Substitutions in a minibinder against an ArsR family transcriptional regulator

The target is an ArsR family transcriptional regulator from unclassified Candidatus Bathyarchaeota, or possibly one domain of it.

Target sequence: MRTPLHTAIVELLAKNPSGLTDVEIYEKLKEQYEELSFNQLMKILLKLEINGIVRVTRYQKDTLKVELLTE

Starting binder sequence: MSPVDRLLELAAEQERFRSAIEALRDALRRNPHAARQGERIAERFREMRGDDSENALIGIEVILEFLAKDDPEVERILREWERAAAQ

Structure prediction before any mutation:
């Protein structure tokens, strides 16, 4: 069974503690999850943020920066 | 206009979702706690993606999924929404 997409995102952010942009996350995940759409990614990022797992902030004009929240 | 009302309005432009949207609107009117949770989610989503009808559908889906965990009425609405999304 392939790793759930939300878990893969958390693992990727854990390897990148300074954070990644939404575009960077999309590009890295697309290699293993070829069917992934950008809208699907946005949905998962919102869910992770409302559950307190990541912090999403605007980065420049039209990209988002995503960081794994630590205690 | 509230962030939830804005999302519902944008999504209602798509006829297939109107029944589920009206059901969600009614459920939120009857449950102020659920309405506050929906407003918080809608505001975060607007800050992430802005206002357009495609993004509104994503925001509403998250609201439905979040509330359905503890509310059977919303779970029924989520199932109706999923059926509408499939066709």
């Amino acid at each position: 069974m392939r790793t759930p997409l939300h878990t893969a995102i958390v693992e990727l952010l854990a390897k990148n503690p300074s954070g990644l942009t939404d575009v960077e996350i999309y590009e890295k995940l697309k290699e293993q999850y070829e069917e992934l759409s950008f809208n699907q990614l946005m949905k998962i990022l919102l869910k992770l943020e409302i559950n307190g797992i990541v912090r999403v902030t605007r980065y420049q004009k039209d990209t988002l920066k995503v960081e794994l929240l630590t205690e | 206009m509230s962030p939830v009302d804005r999302l519902l309005e944008l999504a209602a432009e798509q006829e297939r979702f109107r029944s589920a949207i009206e059901a969600l609107r009614d459920a939120l009117r009857r449950n102020p706690h659920a309405a506050r949770q929906g407003e918080r989610i809608a505001e975060r989503f607007r800050e992430m993606r802005g206002d357009d009808s495609e993004n509104a559908l994503i925001g509403i889906e998250v609201i439905l999924e979040f509330l359905a965990k503890d509310d059977p009425e919303v779970e029924r609405i989520l199932r109706e929404w999923e059926r509408a999304a499939a066709q």

All structures and binding changes described here are computed predictions for each variant, not measurements.

The complex formed by the target and a binder bearing I41L, E65T and F66Y is predicted to be far looser than with the starting design. Originally, binder I41 on helix 3 and F66 on helix 4 both rest against target I50, while binder E65 forms salt bridges with target K43 and K47. Threonine gives up that charge, and the other substitutions reshape the nonpolar cover over I50. The variant cannot be placed reliably on the target, so the cause stays open, and the starting design remains the running best.

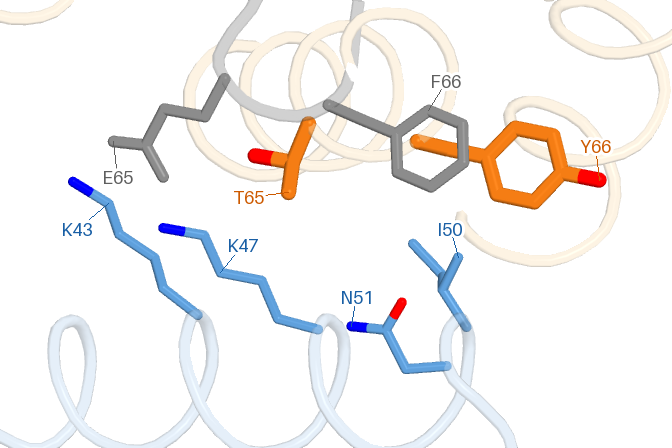
E65T and F66Y near target K43, K47, I50 and N51, with old side chains in gray, new ones in orange and target residues in blue. In every panel, a dashed line is a polar contact in that particular model; some don't hold up in repeat predictions, and the text doesn't count them.

When it comes to E54K, predicted binding stays about where it was. Binder E54 lies in a loop and only grazes target N39, and the lysine finds no lasting partner. The position seems too peripheral for a charge reversal to matter, and the substitution is not kept.

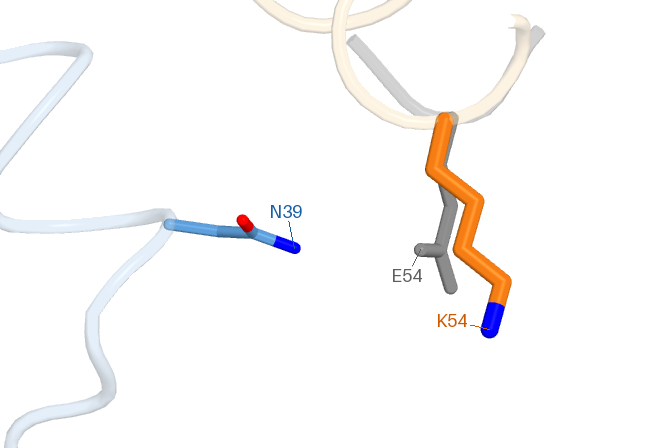
E54K beside target N39.

Binding-wise, the variant with R40M, V62L and E65D is predicted to be impaired. In the running best, binder R40 brushes target I50, and binder V62 sits against target K43, L46 and K47. Leucine adds bulk there, while aspartate at 65 keeps the charge but shortens its reach toward the lysines. Either could hurt, but there is no dependable model of the complex to tell, and the variant is dropped.

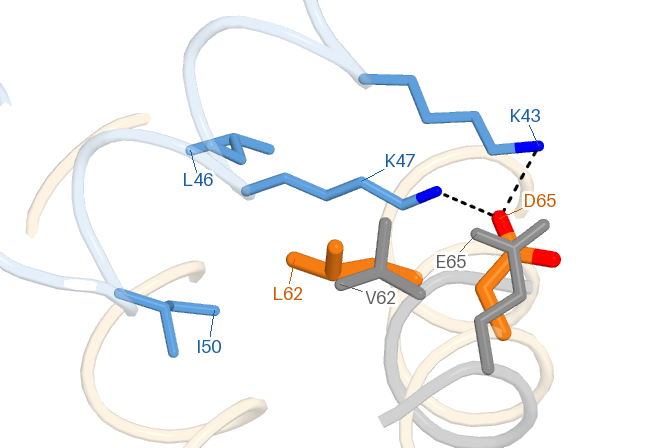
V62L and E65D with target K43, L46, K47 and I50.

Were the binder to take on R44W, R49W and V62W, the expected result would be a large loss of binding. On helix 3, binder R44 forms a salt bridge with target E49 and a hydrogen bond to the backbone of target V56, while binder R49 lies against target M42. The tryptophans remove that charge pair and add considerable bulk. No credible bound arrangement emerges, so no single substitution can be blamed, and none is kept.

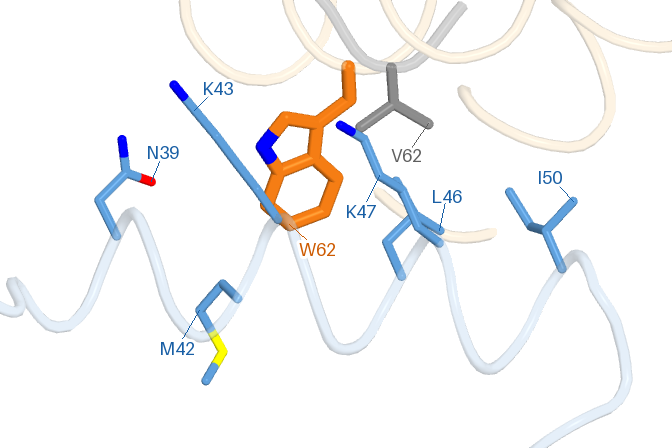
V62W among target M42, K43, L46 and K47.

In the next variant, R44A, R49Y and E61D together are predicted to make the binder stickier toward the target. Binder Y49 keeps the contact with target M42, adds a hydrogen bond to its backbone and reaches target L64. Binder D61 preserves the glutamate's salt bridge with target K43, whereas A44 gives up the arginine's polar bonds and only skims the surface. Nearby, binder M48 trades target L64 for target E49, and binder I58 picks up target M42. An aromatic ring plausibly suits this nonpolar patch, though the variant does not isolate it. All three substitutions enter the running best.

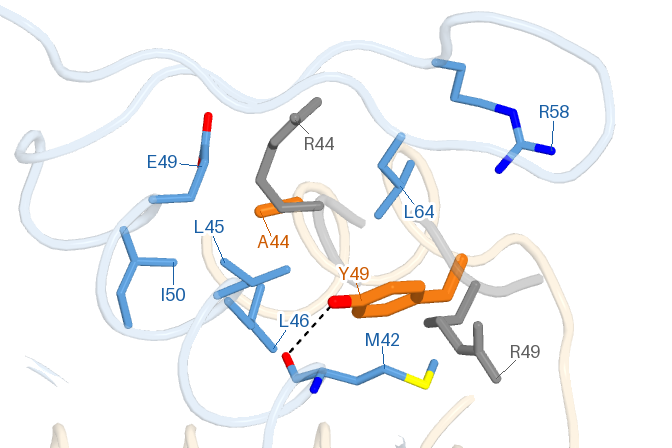
R49Y and R44A with target M42, L46, E49, I50 and L64.

Carrying E65W, the binder is expected to bind the target less readily. The tryptophan lies against target K47 and I50, but the glutamate's salt bridges to target K43 and K47 are gone. Nonpolar contact appears to be a poor exchange for charge pairing beside these lysines, so E65 stays.

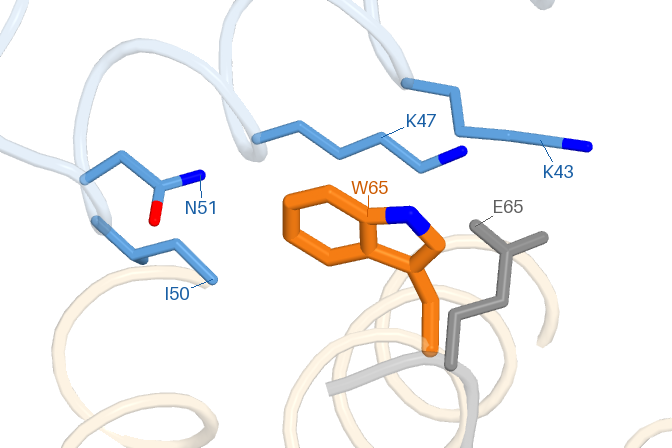
E65W with target K43, K47, I50 and N51.

With A44R, E47F and D61E, the modelled complex is tighter than with the running best. Restored binder R44 again bonds to target E49 and the V56 backbone, and binder E61 still pairs with target K43. Binder E47 had only slight contact with target R58, whereas F47 lies along target strand residues V56, T57 and R58, with a backbone hydrogen bond to R58. Binder Y49 loses its hydrogen bond and cedes target L64 to binder M48. The gain cannot be assigned to one substitution. This becomes the running best, differing from the start only by E47F and R49Y.

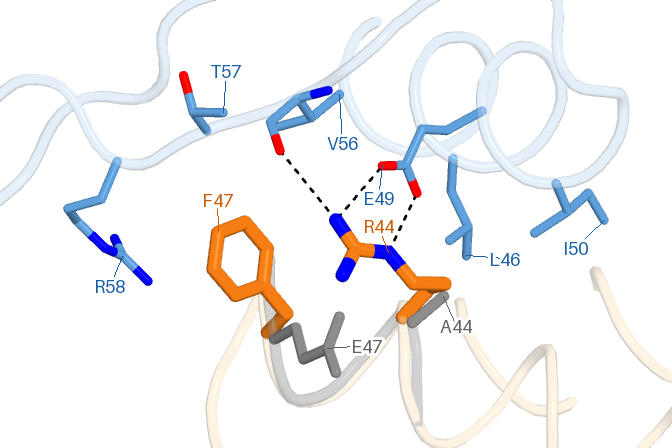
A44R and E47F with target E49, V56, T57 and R58.

As for I41V, Y49I and E65Y, predicted binding gets much worse. Valine shortens the side chain facing target I50, isoleucine removes the ring on target M42, and tyrosine takes away the charge facing target K43 and K47. Any of these could contribute, but the binder's placement is too uncertain to read new contacts. The running best is unchanged.

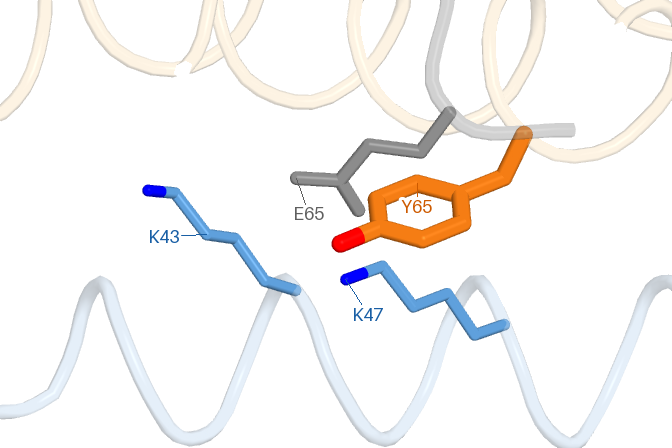
E65Y beside target K43 and K47.

In terms of predicted binding, the variant with I58Y, V62I and E65Q is impaired. All three sit on helix 4. Binder I58 touched target N39 and K43, while the tyrosine lies on K43 and hydrogen-bonds to its backbone. Binder I62 shifts from target K43 and L46 toward I50, and binder Q65 hardly reaches target K47. Binder E61 also loses its salt bridge, so the helix's charge pairing with the lysines disappears, a likely reason for the decline. The variant is set aside.

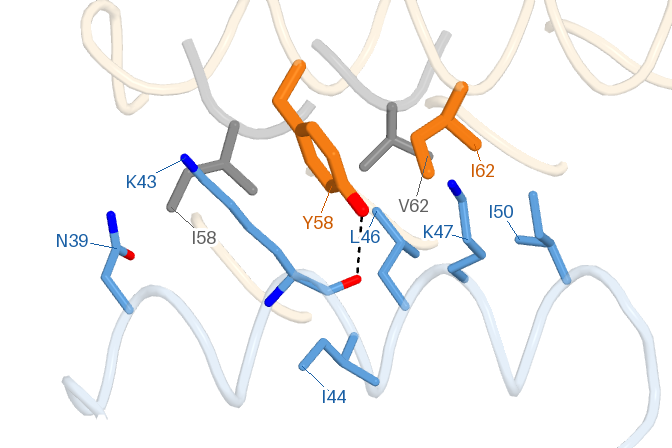
V62I and I58Y with target N39, K43, L46, K47 and I50.

Were the binder to adopt I58W alone, the predicted result would be a loss of binding. The tryptophan keeps contact with target K43 and exchanges target N39 for L46. These contacts do not clearly explain the loss, though the large ring may fit less well against the target helix. I58 is retained.

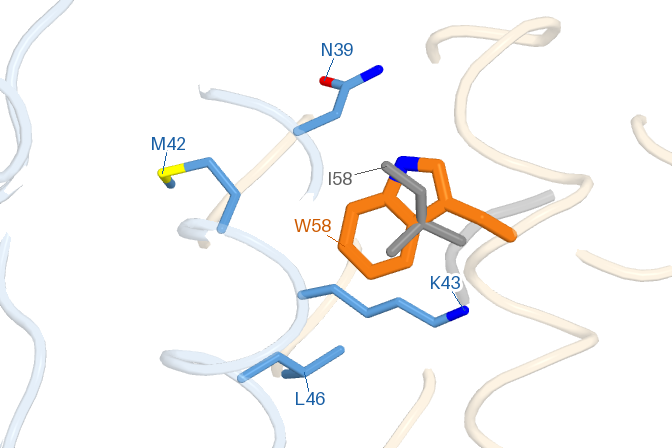
I58W with target N39, M42, K43 and L46.

Together, F47L, I58M and E65K render the binder far less sticky in the prediction. Leucine offers the target strand less surface than phenylalanine, and methionine puts a more flexible chain beside target N39 and K43. Lysine at 65 faces target K43 and K47 with a like charge. Repulsion is a reasonable suspect, although no trustworthy complex is available to support it. None of the three is carried forward.

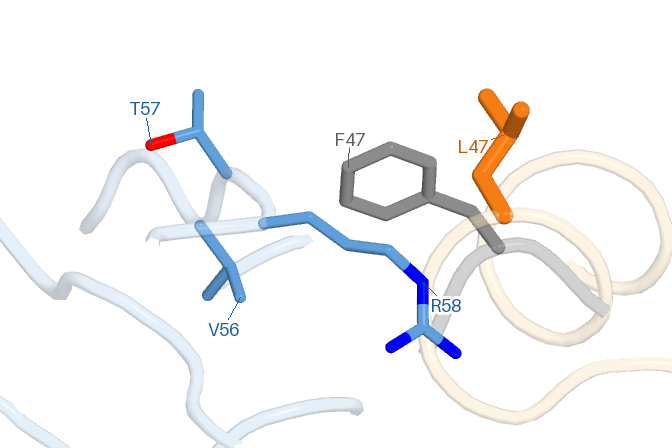
F47L beside target V56, T57 and R58.

Given D26E, F47E and Y49R, the binder is predicted to bind much less readily. Binder position 26, on helix 2, makes no stable target contact with either side chain. Binder E47 keeps the backbone hydrogen bond to target R58 but loses the ring's packing along the strand, and binder R49 still touches target M42. This is the starting sequence plus D26E, so the loss probably reflects undoing the earlier gains. The running best stands.

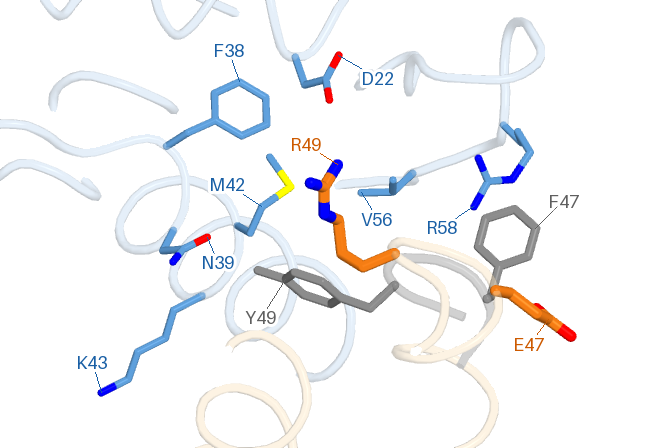
Y49R and F47E with target N39, M42, K43, V56 and R58.

The complex with a binder bearing R40K, E61K and E65A is computed to be far looser than with the running best. There, binder R40 hydrogen-bonds to the backbone of target I50, and binder E61 and E65 pair with the target's lysines. The variant reverses one negative charge and removes the other, which probably leaves helix 4 poorly matched to target K43 and K47. Its bound position is unresolved, as is the share due to R40K, and it is discarded.

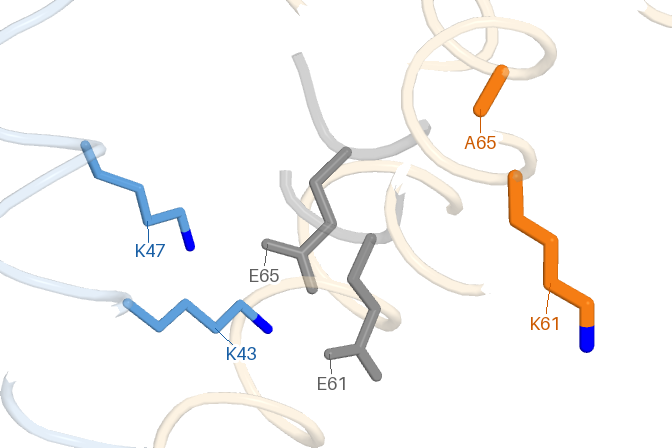
E65A and E61K near target K43 and K47, with the variant laid onto the earlier design's pose.

When it comes to F47E alone, predicted binding stays roughly level. The glutamate loses the packing along the target strand and only brushes target R58, but its neighbors may compensate. Binder M48 gains a backbone hydrogen bond to R58, and binder Y49 recovers target L64 and its bond to the backbone of target M42. This sequence is the start plus R49Y, which points to the tyrosine as a major source of the gain so far. The running best keeps F47.

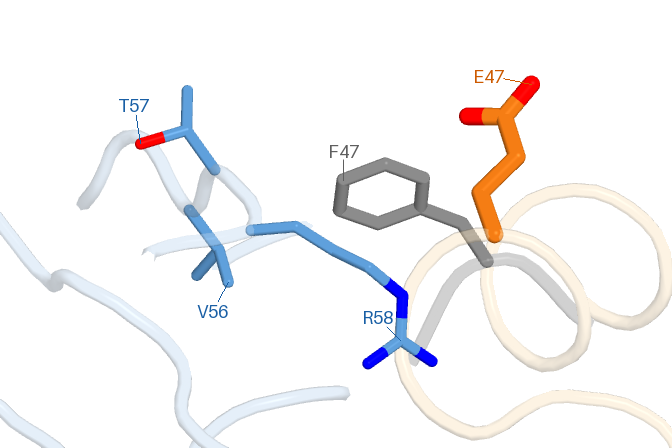
F47E beside target V56, T57 and R58.

Binding-wise, the Y49W variant is predicted to be greatly improved. Where the tyrosine rested only on target M42, the tryptophan spreads across target M42, K43 and L46 and forms a hydrogen bond with target N39. Its larger ring system, which also carries a hydrogen bond donor, seems well suited to a nonpolar helix face with a polar residue at its edge. As the only change, Y49W earns the credit and joins the running best.

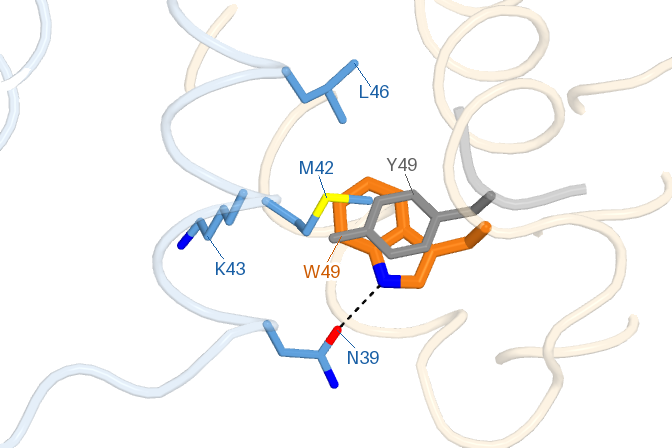
Y49W with target N39, M42, K43 and L46.

Were the binder to take on R44V, the computed result would be a large loss of binding. Valine makes nonpolar contact with target L46 and I50, but cannot replace the salt bridge to target E49 or the hydrogen bond to the target V56 backbone. Alanine lacked these too, yet it arrived alongside R49Y, which may have masked its cost. R44 stays.

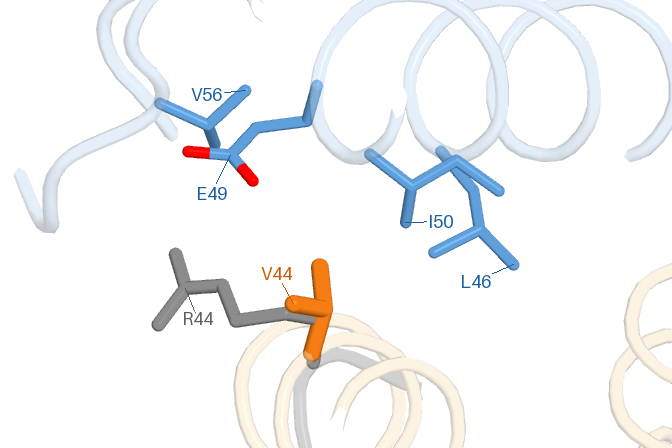
R44V with target L46, E49, I50 and V56.

At the same position, R44N is predicted to leave the binder far less sticky toward the target. Asparagine still hydrogen-bonds to target E49, but it is neutral and does not reach target V56. Polarity alone appears insufficient where arginine supplies both charge and length, and the substitution is not kept.

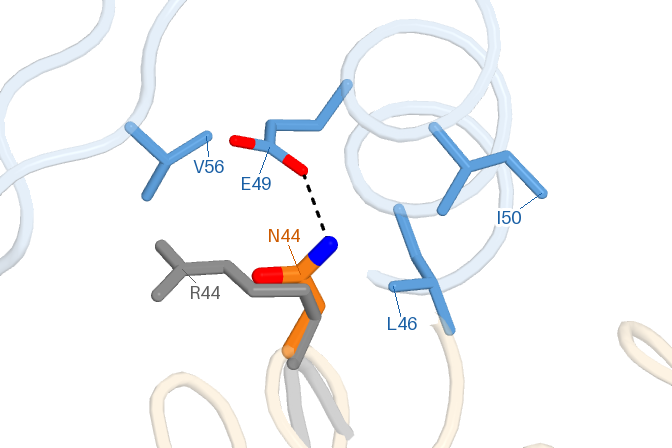
R44N with target L46, E49, I50 and V56.

With M48F, the binder is expected to bind the target much as before. Like the methionine on helix 3, the phenylalanine sits among target M42, L45, L46 and L64, and it adds target V56. Meanwhile binder F47 loses V56, binder I58 loses target N39, and binder E61 packs less against target K43. The gains and losses may cancel, and M48 remains in the running best.

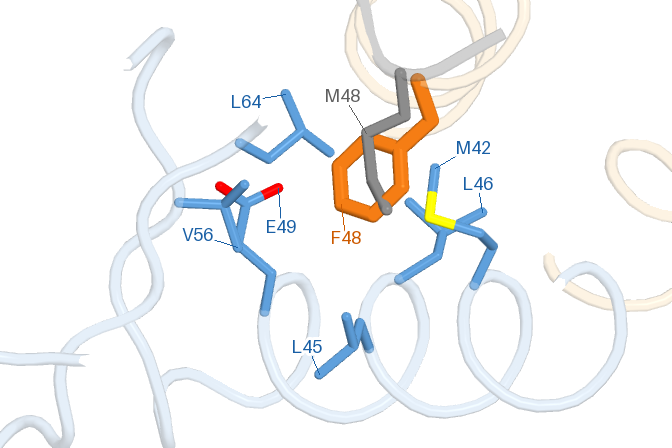
M48F among target M42, L45, L46, V56 and L64.

With F47E, now made alongside binder W49, the predicted complex is far looser than with the running best. The glutamate again gives up the target strand, apart from a glancing contact with R58. This time its neighbors lose ground too: binder M48 leaves target M42, and binder W49 loses its hydrogen bond to target N39 and its packing on target K43. F47 was dispensable beside tyrosine, but it may help hold helix 3 where the tryptophan fits best. It is retained.

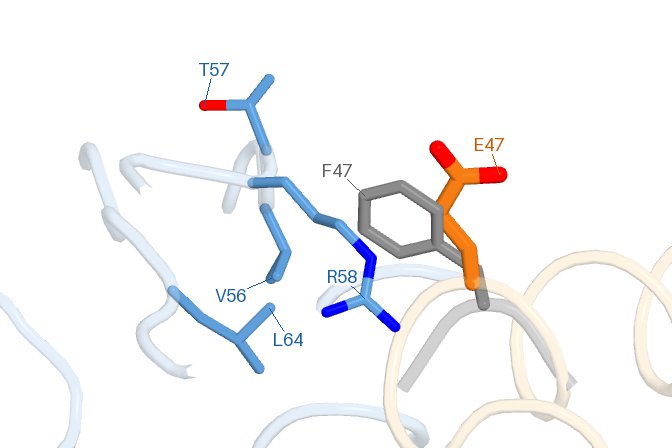
F47E with target V56, T57, R58 and L64.

The best design overall is the Y49W variant, which differs from the start by E47F and R49W. It is predicted to bind far better than the starting design, and its interface is modelled with confidence.

Final binder sequence: MSPVDRLLELAAEQERFRSAIEALRDALRRNPHAARQGERIAERFRFMWGDDSENALIGIEVILEFLAKDDPEVERILREWERAAAQ

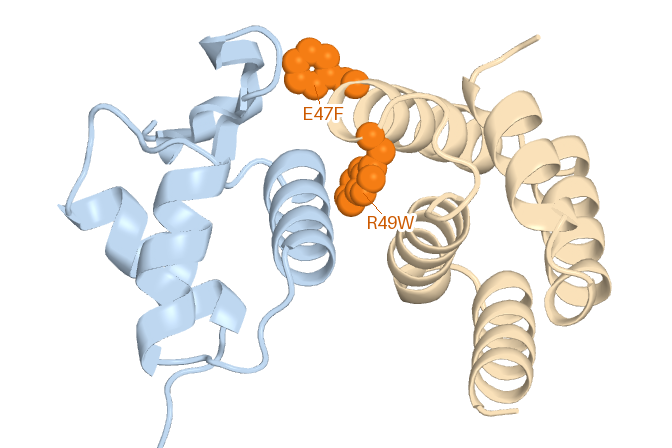
The whole final complex, with the target in pale blue, the binder in pale orange and the E47F and R49W side chains as orange spheres.

The predictions favor a binder that covers the target's nonpolar surface around M42, L45 and L46 and pairs with the charges beside it. On helix 3, the clearest preference is tryptophan at binder position 49, ahead of tyrosine and arginine. Phenylalanine at 47 should accompany it, lying along target V56 to R58. Binder position 48 accepts either of the large nonpolar side chains tried, methionine or phenylalanine. Position 44 calls for arginine, which reaches both target E49 and the V56 backbone.

On helix 4, the predictions favor acidic residues at binder positions 61 and 65, facing target K43 and K47. Aspartate at 61 can keep its salt bridge, whereas every variant that replaces E65 fares worse, although only E65W tests that position alone. Binder I58 and V62 supply compact nonpolar contacts with the target helix, and binder I41 and F66 cover target I50. Changes at 41, 62 and 66 come only in combinations, so their individual tolerances remain unknown. Hydrogen bonds from binder R40, N55 and K69 to the target's I50 backbone, N39 and N51, respectively, complete the interface.

The predictions argue against removing or reversing the negative charge opposite the target's lysines, putting a short neutral side chain at binder position 44, placing a bulky aromatic at 58, and combining glutamate at 47 with tryptophan at 49. They also caution that a substitution that looks neutral in one design can become costly once a neighbor changes.